The target is a putative bacterial sensory transduction regulator from Oceanospirillales, possibly a single domain of it.

Target sequence: MHDLLVPDIALVEKWLGEAGYESYICDQCSGLHISALQSSEGVLDSRLFVEPWGLMFTTELDLRTSAVLAVSADMPRLNMSFPTLKLFVNTPDEATPMLMASSSLLTTQGVTVAQFHEYFGVAMETVRQLMQECQQMQFLYLGEEPLLSAEPEEGAKHSYH

Starting minibinder: NPPPESAPKKRLRKLLRRLLEFAEAKAGEDNPFAEELLGDSPLGRMYRYHAANPDTSDEENRAAQRFFFSYIAENLGDAGPEFILFL

Structure prediction before any mutation:
């Protein structure tokens, strides 16, 4: 139906489930983790936050350290190419850098379930397109290198315990 | 069902893999990284602990990550920056 609602986290979780998106809450943050993205290589975290002003969907892509300057120089083009996302590089101390992708929906005047599904469906598709582009440009820290070295994996995997 | 891996767990898993890969790539060179990782050093002991114990908490995983970056930067001379570029 077309009721306008200001959703709380329980309603957002229900709406995600109705659209077939598995989500979960962890004990370390207030957001709903999006399982499909959370389990994807190259994604550090993917969360939908319910805030007083609306919804914020944030995905953190794991960047190669060597790619930080290239991604930062390319940021204007990336934001123009993905206008429904806010994109920026975050370089935390003592960790690999990340590309942050965020999208928001204002909800204080109410939203319908159909508006939520459009918002989240577009956000998911756009993040997947961003991931594909980042993988093609070799920006992501996937933890597995191309087979350019041509070494047997058995020797490489089991040298240290 | 357990949830997908958390960010601290993913970061540590990838770092452990890259530590081993870099050590293998530098074995036999004038580069102390492989000897430190394979040997009885703080780096080697931390690596082996986490390689054997994949279910450490998120706080432990963050602490291990901080340890690896700090130790490598402070103790391995030019091998530290080389490893960072390898990442």
């Amino acid at each position: 139906m077309h009721d306008l609602l200001v959703p709380d986290i329980a309603l957002v979780e229900k709406w995600l489930g109705e659209a077939g998106y598995e989500s979960y809450i962890c004990d370390q943050c207030s957001g709903l983790h999006i399982s499909a993205l959370q389990s994807s290589e190259g994604v550090l975290d993917s969360r939908l936050f319910v805030e007083p002003w609306g919804l914020m969907f944030t995905t953190e892509l794991d960047l190669r350290t060597s790619a930080v300057l290239a991604v930062s120089a390319d940021m204007p083009r990336l934001n123009m190419s993905f206008p429904t996302l806010k994109l920026f590089v975050n370089t935390p101390d003592e960790a690999t850098p990340m590309l942050m992708a965020s999208s928001s929906l204002l909800t204080t005047q109410g939203v319908t379930v159909a508006q939520f599904h459009e918002y989240f469906g577009v956000a998911m598709e756009t993040v997947r397109q961003l991931m594909q582009e980042c993988q093609q440009m070799q920006f992501l820290y996937l933890g597995e290198e191309p087979l350019l070295s041509a070494e047997p994996e058995e020797g490489a995997k089991h040298s240290y315990h | 069902n357990p949830p997908p891996e958390s960010a601290p767990k993913k970061r540590l898993r990838k770092l452990l893999r890259r530590l081993l890969e870099f050590a293998e790539a530098k074995a036999g060179e004038d580069n102390p990284f492989a000897e430190e990782l394979l040997g009885d050093s703080p780096l080697g002991r931390m690596y082996r602990y986490h390689a054997a114990n994949p279910d450490t908490s998120d706080e432990e995983n963050r602490a291990a990550q901080r340890f690896f970056f700090s130790y490598i930067a402070e103790n391995l001379g030019d091998a530290g920056p080389e490893f960072i570029l390898f990442l």

All structures and binding effects described here are computed predictions, and none has been measured.

## Positions 4, 5 and 21

What does P4->V/E5->D/E21->D do to the binder? It scores about level with the start, which remains the working design. In the N-terminal loop, V4 keeps proline's contacts with target Y24, S35 and Q38 but loses S39, while D5 gains a backbone hydrogen bond to Q38. On helix 1, D21 newly hydrogen-bonds to target Y141. The binder also shifts, and its R11 leaves target L44 and T96 for E60, so gains and losses may cancel.

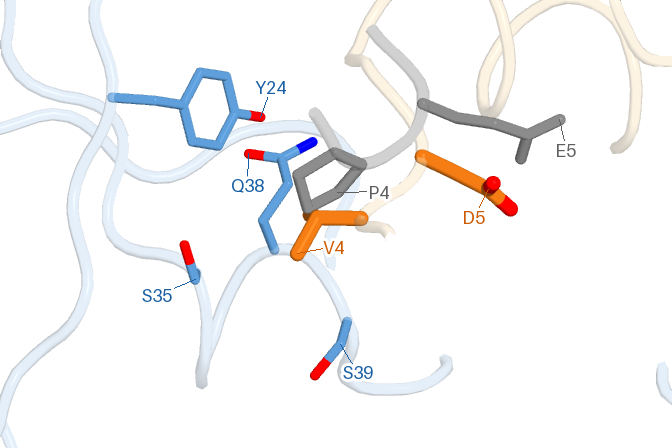
P4->V and E5->D beside target Y24, S35, Q38 and S39, with old side chains gray, new ones orange and target residues blue. In every panel, a dashed line is a polar contact in that particular model; a bond that most other predictions lack is treated as absent in the text.

## The C-terminus

How does L87->F fare at the binder's tip? It ranks lower and is dropped. Leucine only grazes target R64, T65, T96 and Y141, and phenylalanine brushes just T65 and T96. The rigid ring may fit poorly here: the binder moves, losing hydrogen bonds from its R11 to target T96 and from its Q65 to the backbone of target E94.

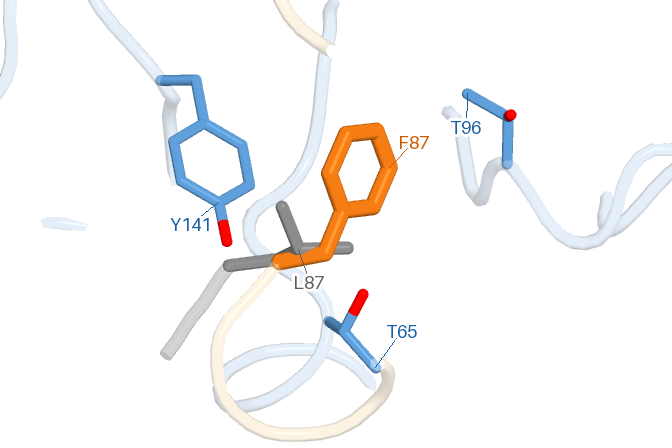
L87->F with target T65, T96 and Y141.

## Leucine at position 14

What follows from K14->L on helix 1? The change is predicted to impair binding and is not kept. The binder's lysine forms a salt bridge with target D62, and both hydrogen-bonds to and rests against Y141. Leucine has no charge or side-chain donor, a likely reason for the decline, although its own placement cannot be modelled reliably.

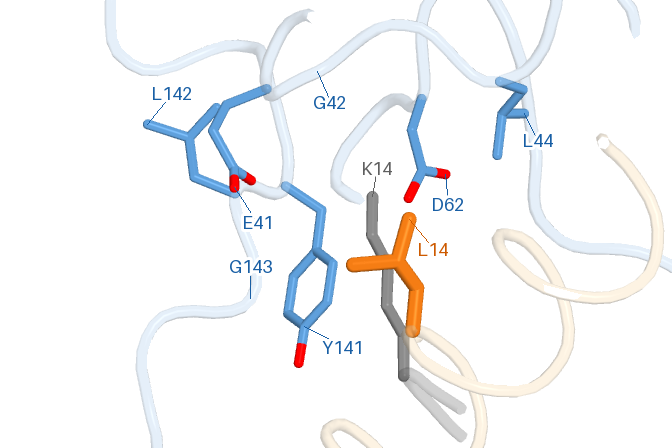
K14->L among nearby target residues, including L44, D62 and Y141.

## Phenylalanine at position 4

Where does P4->F land? It scores below the working design. The binder's proline nestles against target Y24, S35, Q38 and S39, whereas phenylalanine reaches only Y24. The pose shifts, and binder Q65 loses hold of target E94 and A95. Since valine kept most of proline's contacts, this spot seems to suit a compact side chain.

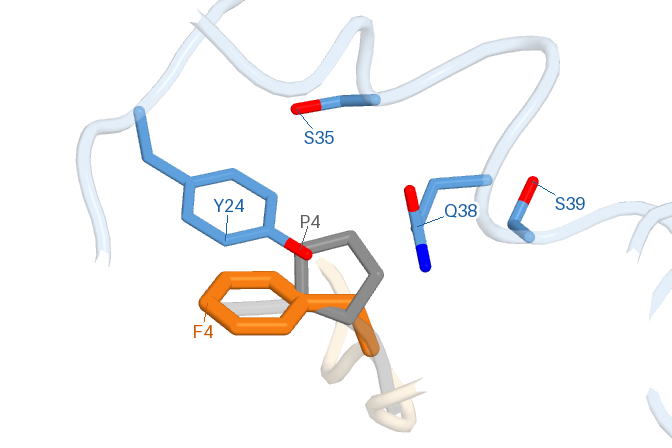
P4->F with target Y24, S35, Q38 and S39.

## Position 20

What is the effect of L20->F on helix 1? This design ranks lower and is set aside. The binder's leucine lies against Y160, near the target's C-terminus, but phenylalanine finds no lasting partner. Binder R11 also loses its hydrogen bond to the backbone of target T96. Being aromatic is evidently not enough to pair with this tyrosine.

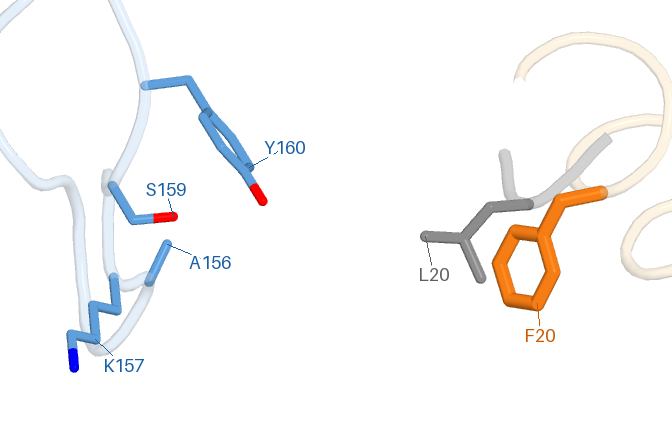
L20->F near target A156, K157, S159 and Y160.

## Positions 3, 5 and 24

How does the binder respond to P3->A/E5->K/E24->I? It scores far below the working design, with no dependable placement on the target. Beforehand, P3 rests on target Y24, E5 skims Q38, and E24 skims K157 and Y160. Losing the proline ring or the negative charges could matter, but these modest contacts do not explain so large a fall, and no single change can be blamed.

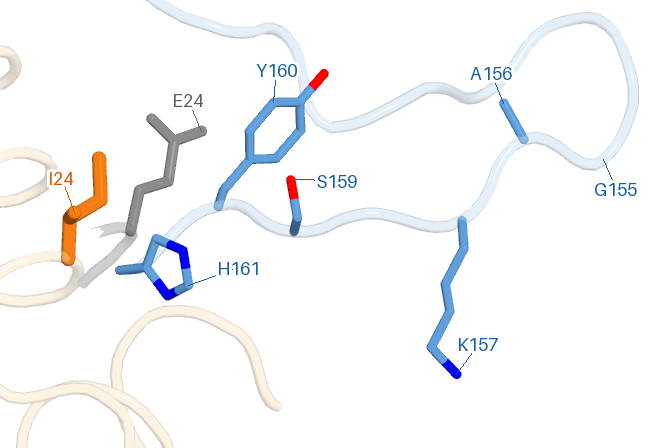
E24->I beside the target's C-terminal residues, including K157 and Y160.

## Position 51

What comes of A51->R on helix 3? It is predicted to improve binding and becomes the working design. Alanine has no stable contact, while the long arginine lies against target L148 and forms a salt bridge with E151. Reaching this acidic stretch plausibly helps, though the whole binder shifts too. Its R11 trades hydrogen bonds with target T96 for a salt bridge with E60, and its K10 and K14 gain hydrogen bonds to the target backbone at S40 and E41, respectively.

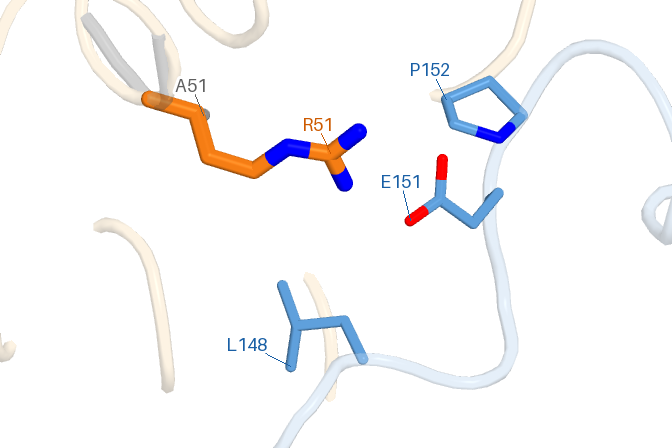
A51->R with target L148, E151 and P152, the old binder laid onto the new pose.

## Position 34

And A34->Y, on helix 2? It ranks below the working design and goes no further. Neither alanine nor tyrosine engages the target consistently, so the added bulk brings no new interaction. Binder E21 loses a contact with target Y141, but the contacts leave the cause unclear.

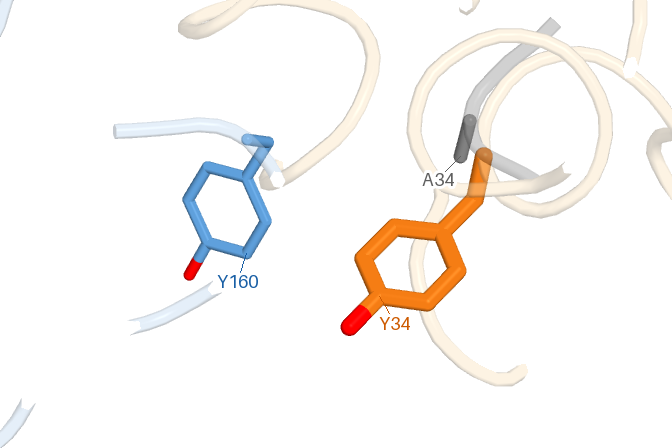
A34->Y with target Y160.

## Arginine at position 14

What happens with K14->R? The design scores far above the working design and replaces it. In the previous pose, the binder's lysine forms salt bridges with target E41 and D62 and also contacts Y141. Arginine lets go of E41, keeps D62 and Y141, leans on T96 and hydrogen-bonds to the backbone of L63. Its broad guanidinium group can probably serve the acid and the backbone together, which leucine cannot do at all.

The binder resettles as well. Its E5 gains a backbone hydrogen bond to target Q38, and its A7 and K10 gain contacts with L44, while the salt bridges from binder R11 to target E60 and binder R13 to target E41 disappear.

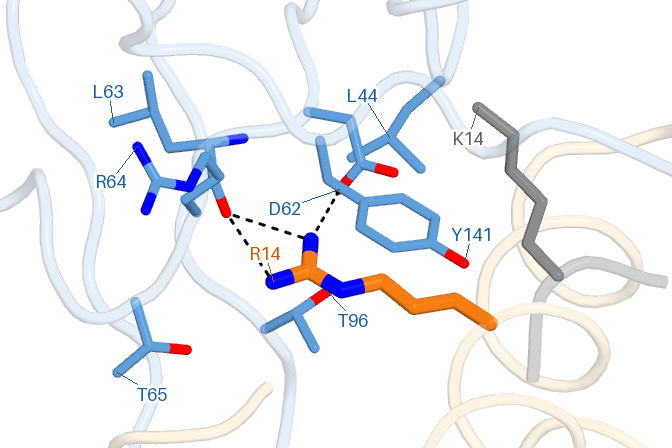
K14->R among target residues including D62, L63, T96 and Y141.

## Positions 11, 21 and 66

How does R11->Q/E21->Q/R66->A compare? It ranks higher, and all three changes carry forward. Binder Q11 keeps arginine's contact with target L44 and a hydrogen bond to T96, giving up the one to that residue's backbone, which binder Q65 now bonds to. Q21 lightly touches target E145, where glutamate had no regular partner. On helix 4, A66 sits against target E94, which arginine hardly met. Shorter side chains may let the helices settle closer, but the credit belongs to the set.

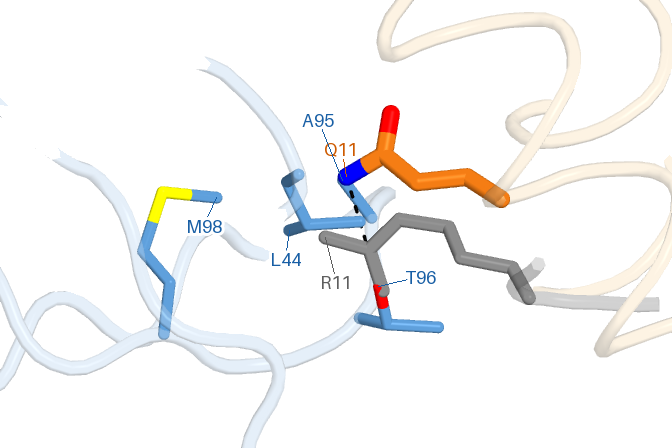
R11->Q with target L44, A95, T96 and M98.

## Positions 7, 11 and 14

What does A7->M/Q11->K/R14->Y bring to helix 1? It is predicted to impair binding severely and is discarded. In the working design, A7 fits against target L44 and D45, Q11 contacts L44 and T96, and R14 holds D62 and the L63 backbone. The variant has no trustworthy pose. Tyrosine cannot form the salt bridge, and methionine may crowd the target strand, though neither effect is tested alone.

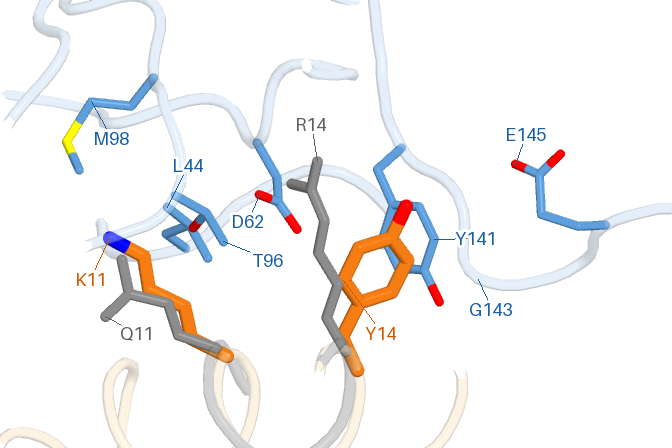
R14->Y and Q11->K laid onto the earlier design's pose, near target L44, D62, T96 and Y141.

## Positions 11, 18 and 52

What about Q11->H/R18->E/A52->L? This design ranks far lower and cannot be placed with confidence. It replaces the glutamine that hydrogen-bonds to target T96, the arginine that lies along target Y141, and a helix 3 alanine with no regular contact. A glutamate at 18 might be repelled by this acidic part of the target, but the other changes could also be responsible.

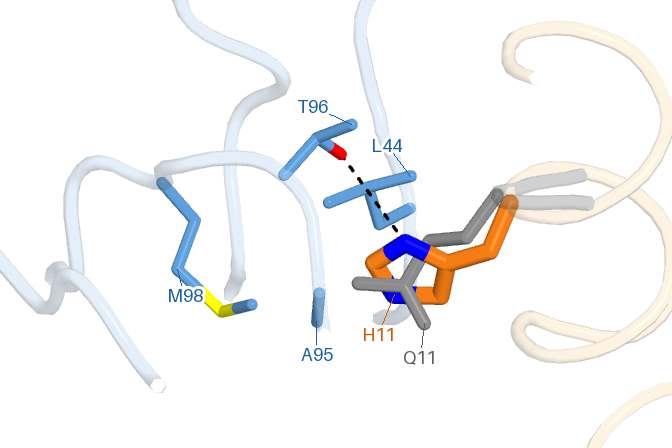
Q11->H with target L44, A95, T96 and M98.

## Positions 17, 21 and 65

Where does R17->Y/Q21->Y/Q65->L rank? It falls far below the working design, and its pose is uncertain. Binder R17 had formed a salt bridge with target E144, Q21 had grazed E145, and Q65 had touched A95 while hydrogen-bonding to the T96 backbone. Tyrosine lacks the charge and leucine the amide for those bonds, so lost polar pairing is a reasonable explanation for the combined result.

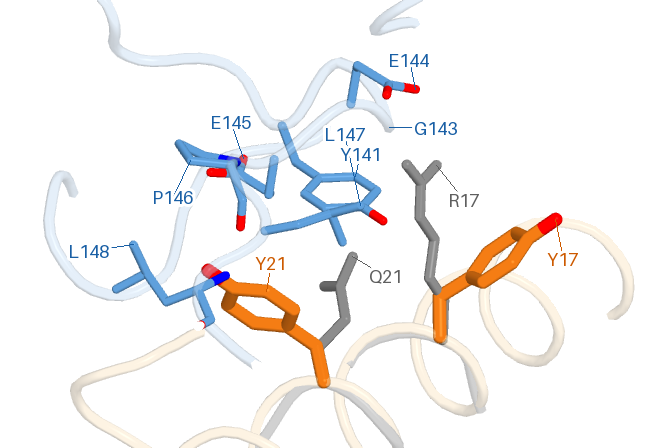
R17->Y and Q21->Y laid onto the earlier design's pose, near target Y141, E144 and E145.

## Position 3

What does P3->R do in the N-terminal loop? The score is essentially unchanged, and the working design keeps its proline. Both binder residues rest against target Y24. Arginine's hydrocarbon stem can presumably stand in for the ring, while its charge finds no partner.

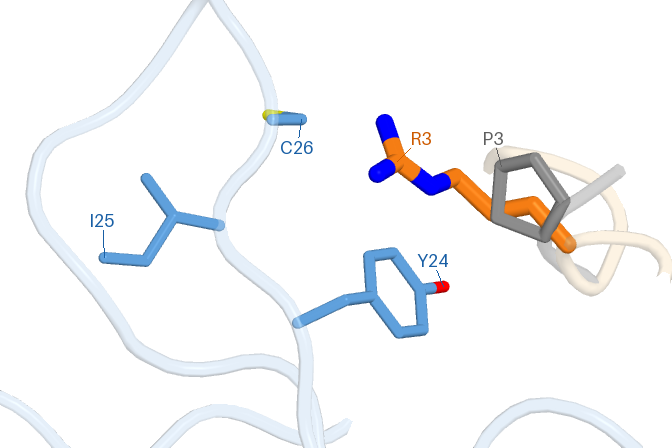
P3->R with target Y24, I25 and C26.

## Position 10

How does K10->R turn out on helix 1? It is predicted to impair binding greatly, so lysine stays. That lysine lies against target L44 and hydrogen-bonds to the backbone of Q38, V43 and L44. Arginine keeps the charge, yet yields no credible pose. A compact ammonium tip probably fits among these backbone oxygens in a way that a wide, flat guanidinium cannot.

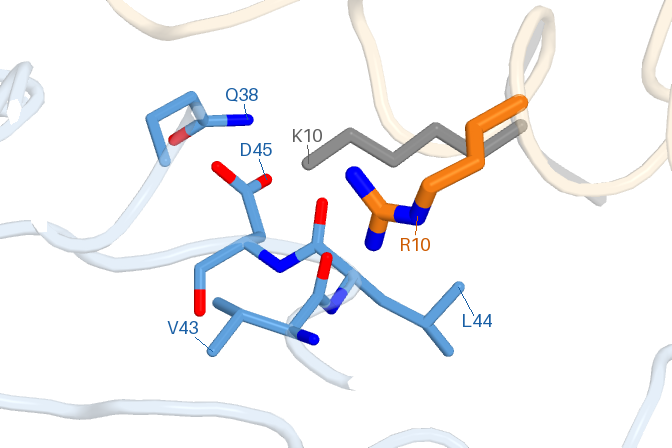
K10->R laid onto the earlier design's pose, with target Q38, V43, L44 and D45.

## What the target wants

The best design carries R11->Q/K14->R/E21->Q/A51->R/R66->A. It ranks far above the start, and its modelled interface is confident.

Final sequence: NPPPESAPKKQLRRLLRRLLQFAEAKAGEDNPFAEELLGDSPLGRMYRYHRANPDTSDEENRAAQAFFFSYIAENLGDAGPEFILFL

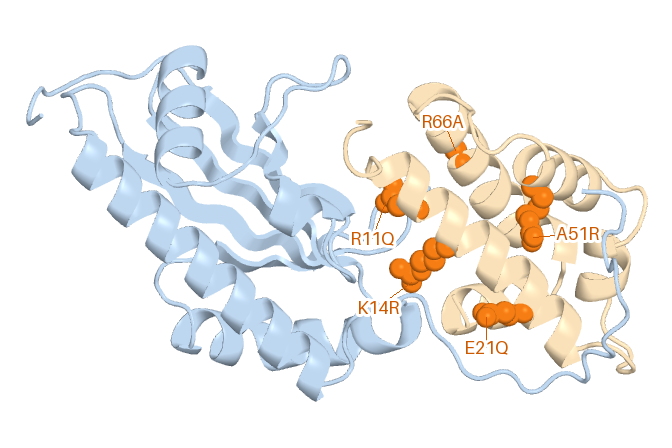
The final complex, with the target pale blue, the binder pale orange and side chains that differ from the start as orange spheres.

The predictions favor an interface built on binder helix 1, with lysine at 10 for the target backbone at Q38, V43 and L44, and arginine at 14 for D62 and the L63 backbone. The two are not interchangeable, since each site prefers its own shape of positive charge. Around them, binder A7 fits against target L44 and D45, Q11 bonds to T96, R17 pairs with E144 and R18 lies on Y141, though these were varied only in groups.

On helix 4, the favored design presents Q65, a small A66 and F69 to the target's E94 to T96 loop. At the binder's ends, a compact residue at 4 suits the patch around target Y24, position 3 accepts proline or arginine, and L87 meets target T96. Arginine at 51 ranks higher when introduced, but its contacts do not persist in the final model.

The predictions argue against large aromatics at binder positions 4, 20, 34 and 87, and against combinations that strip the positive charge from 14, 17 or 18.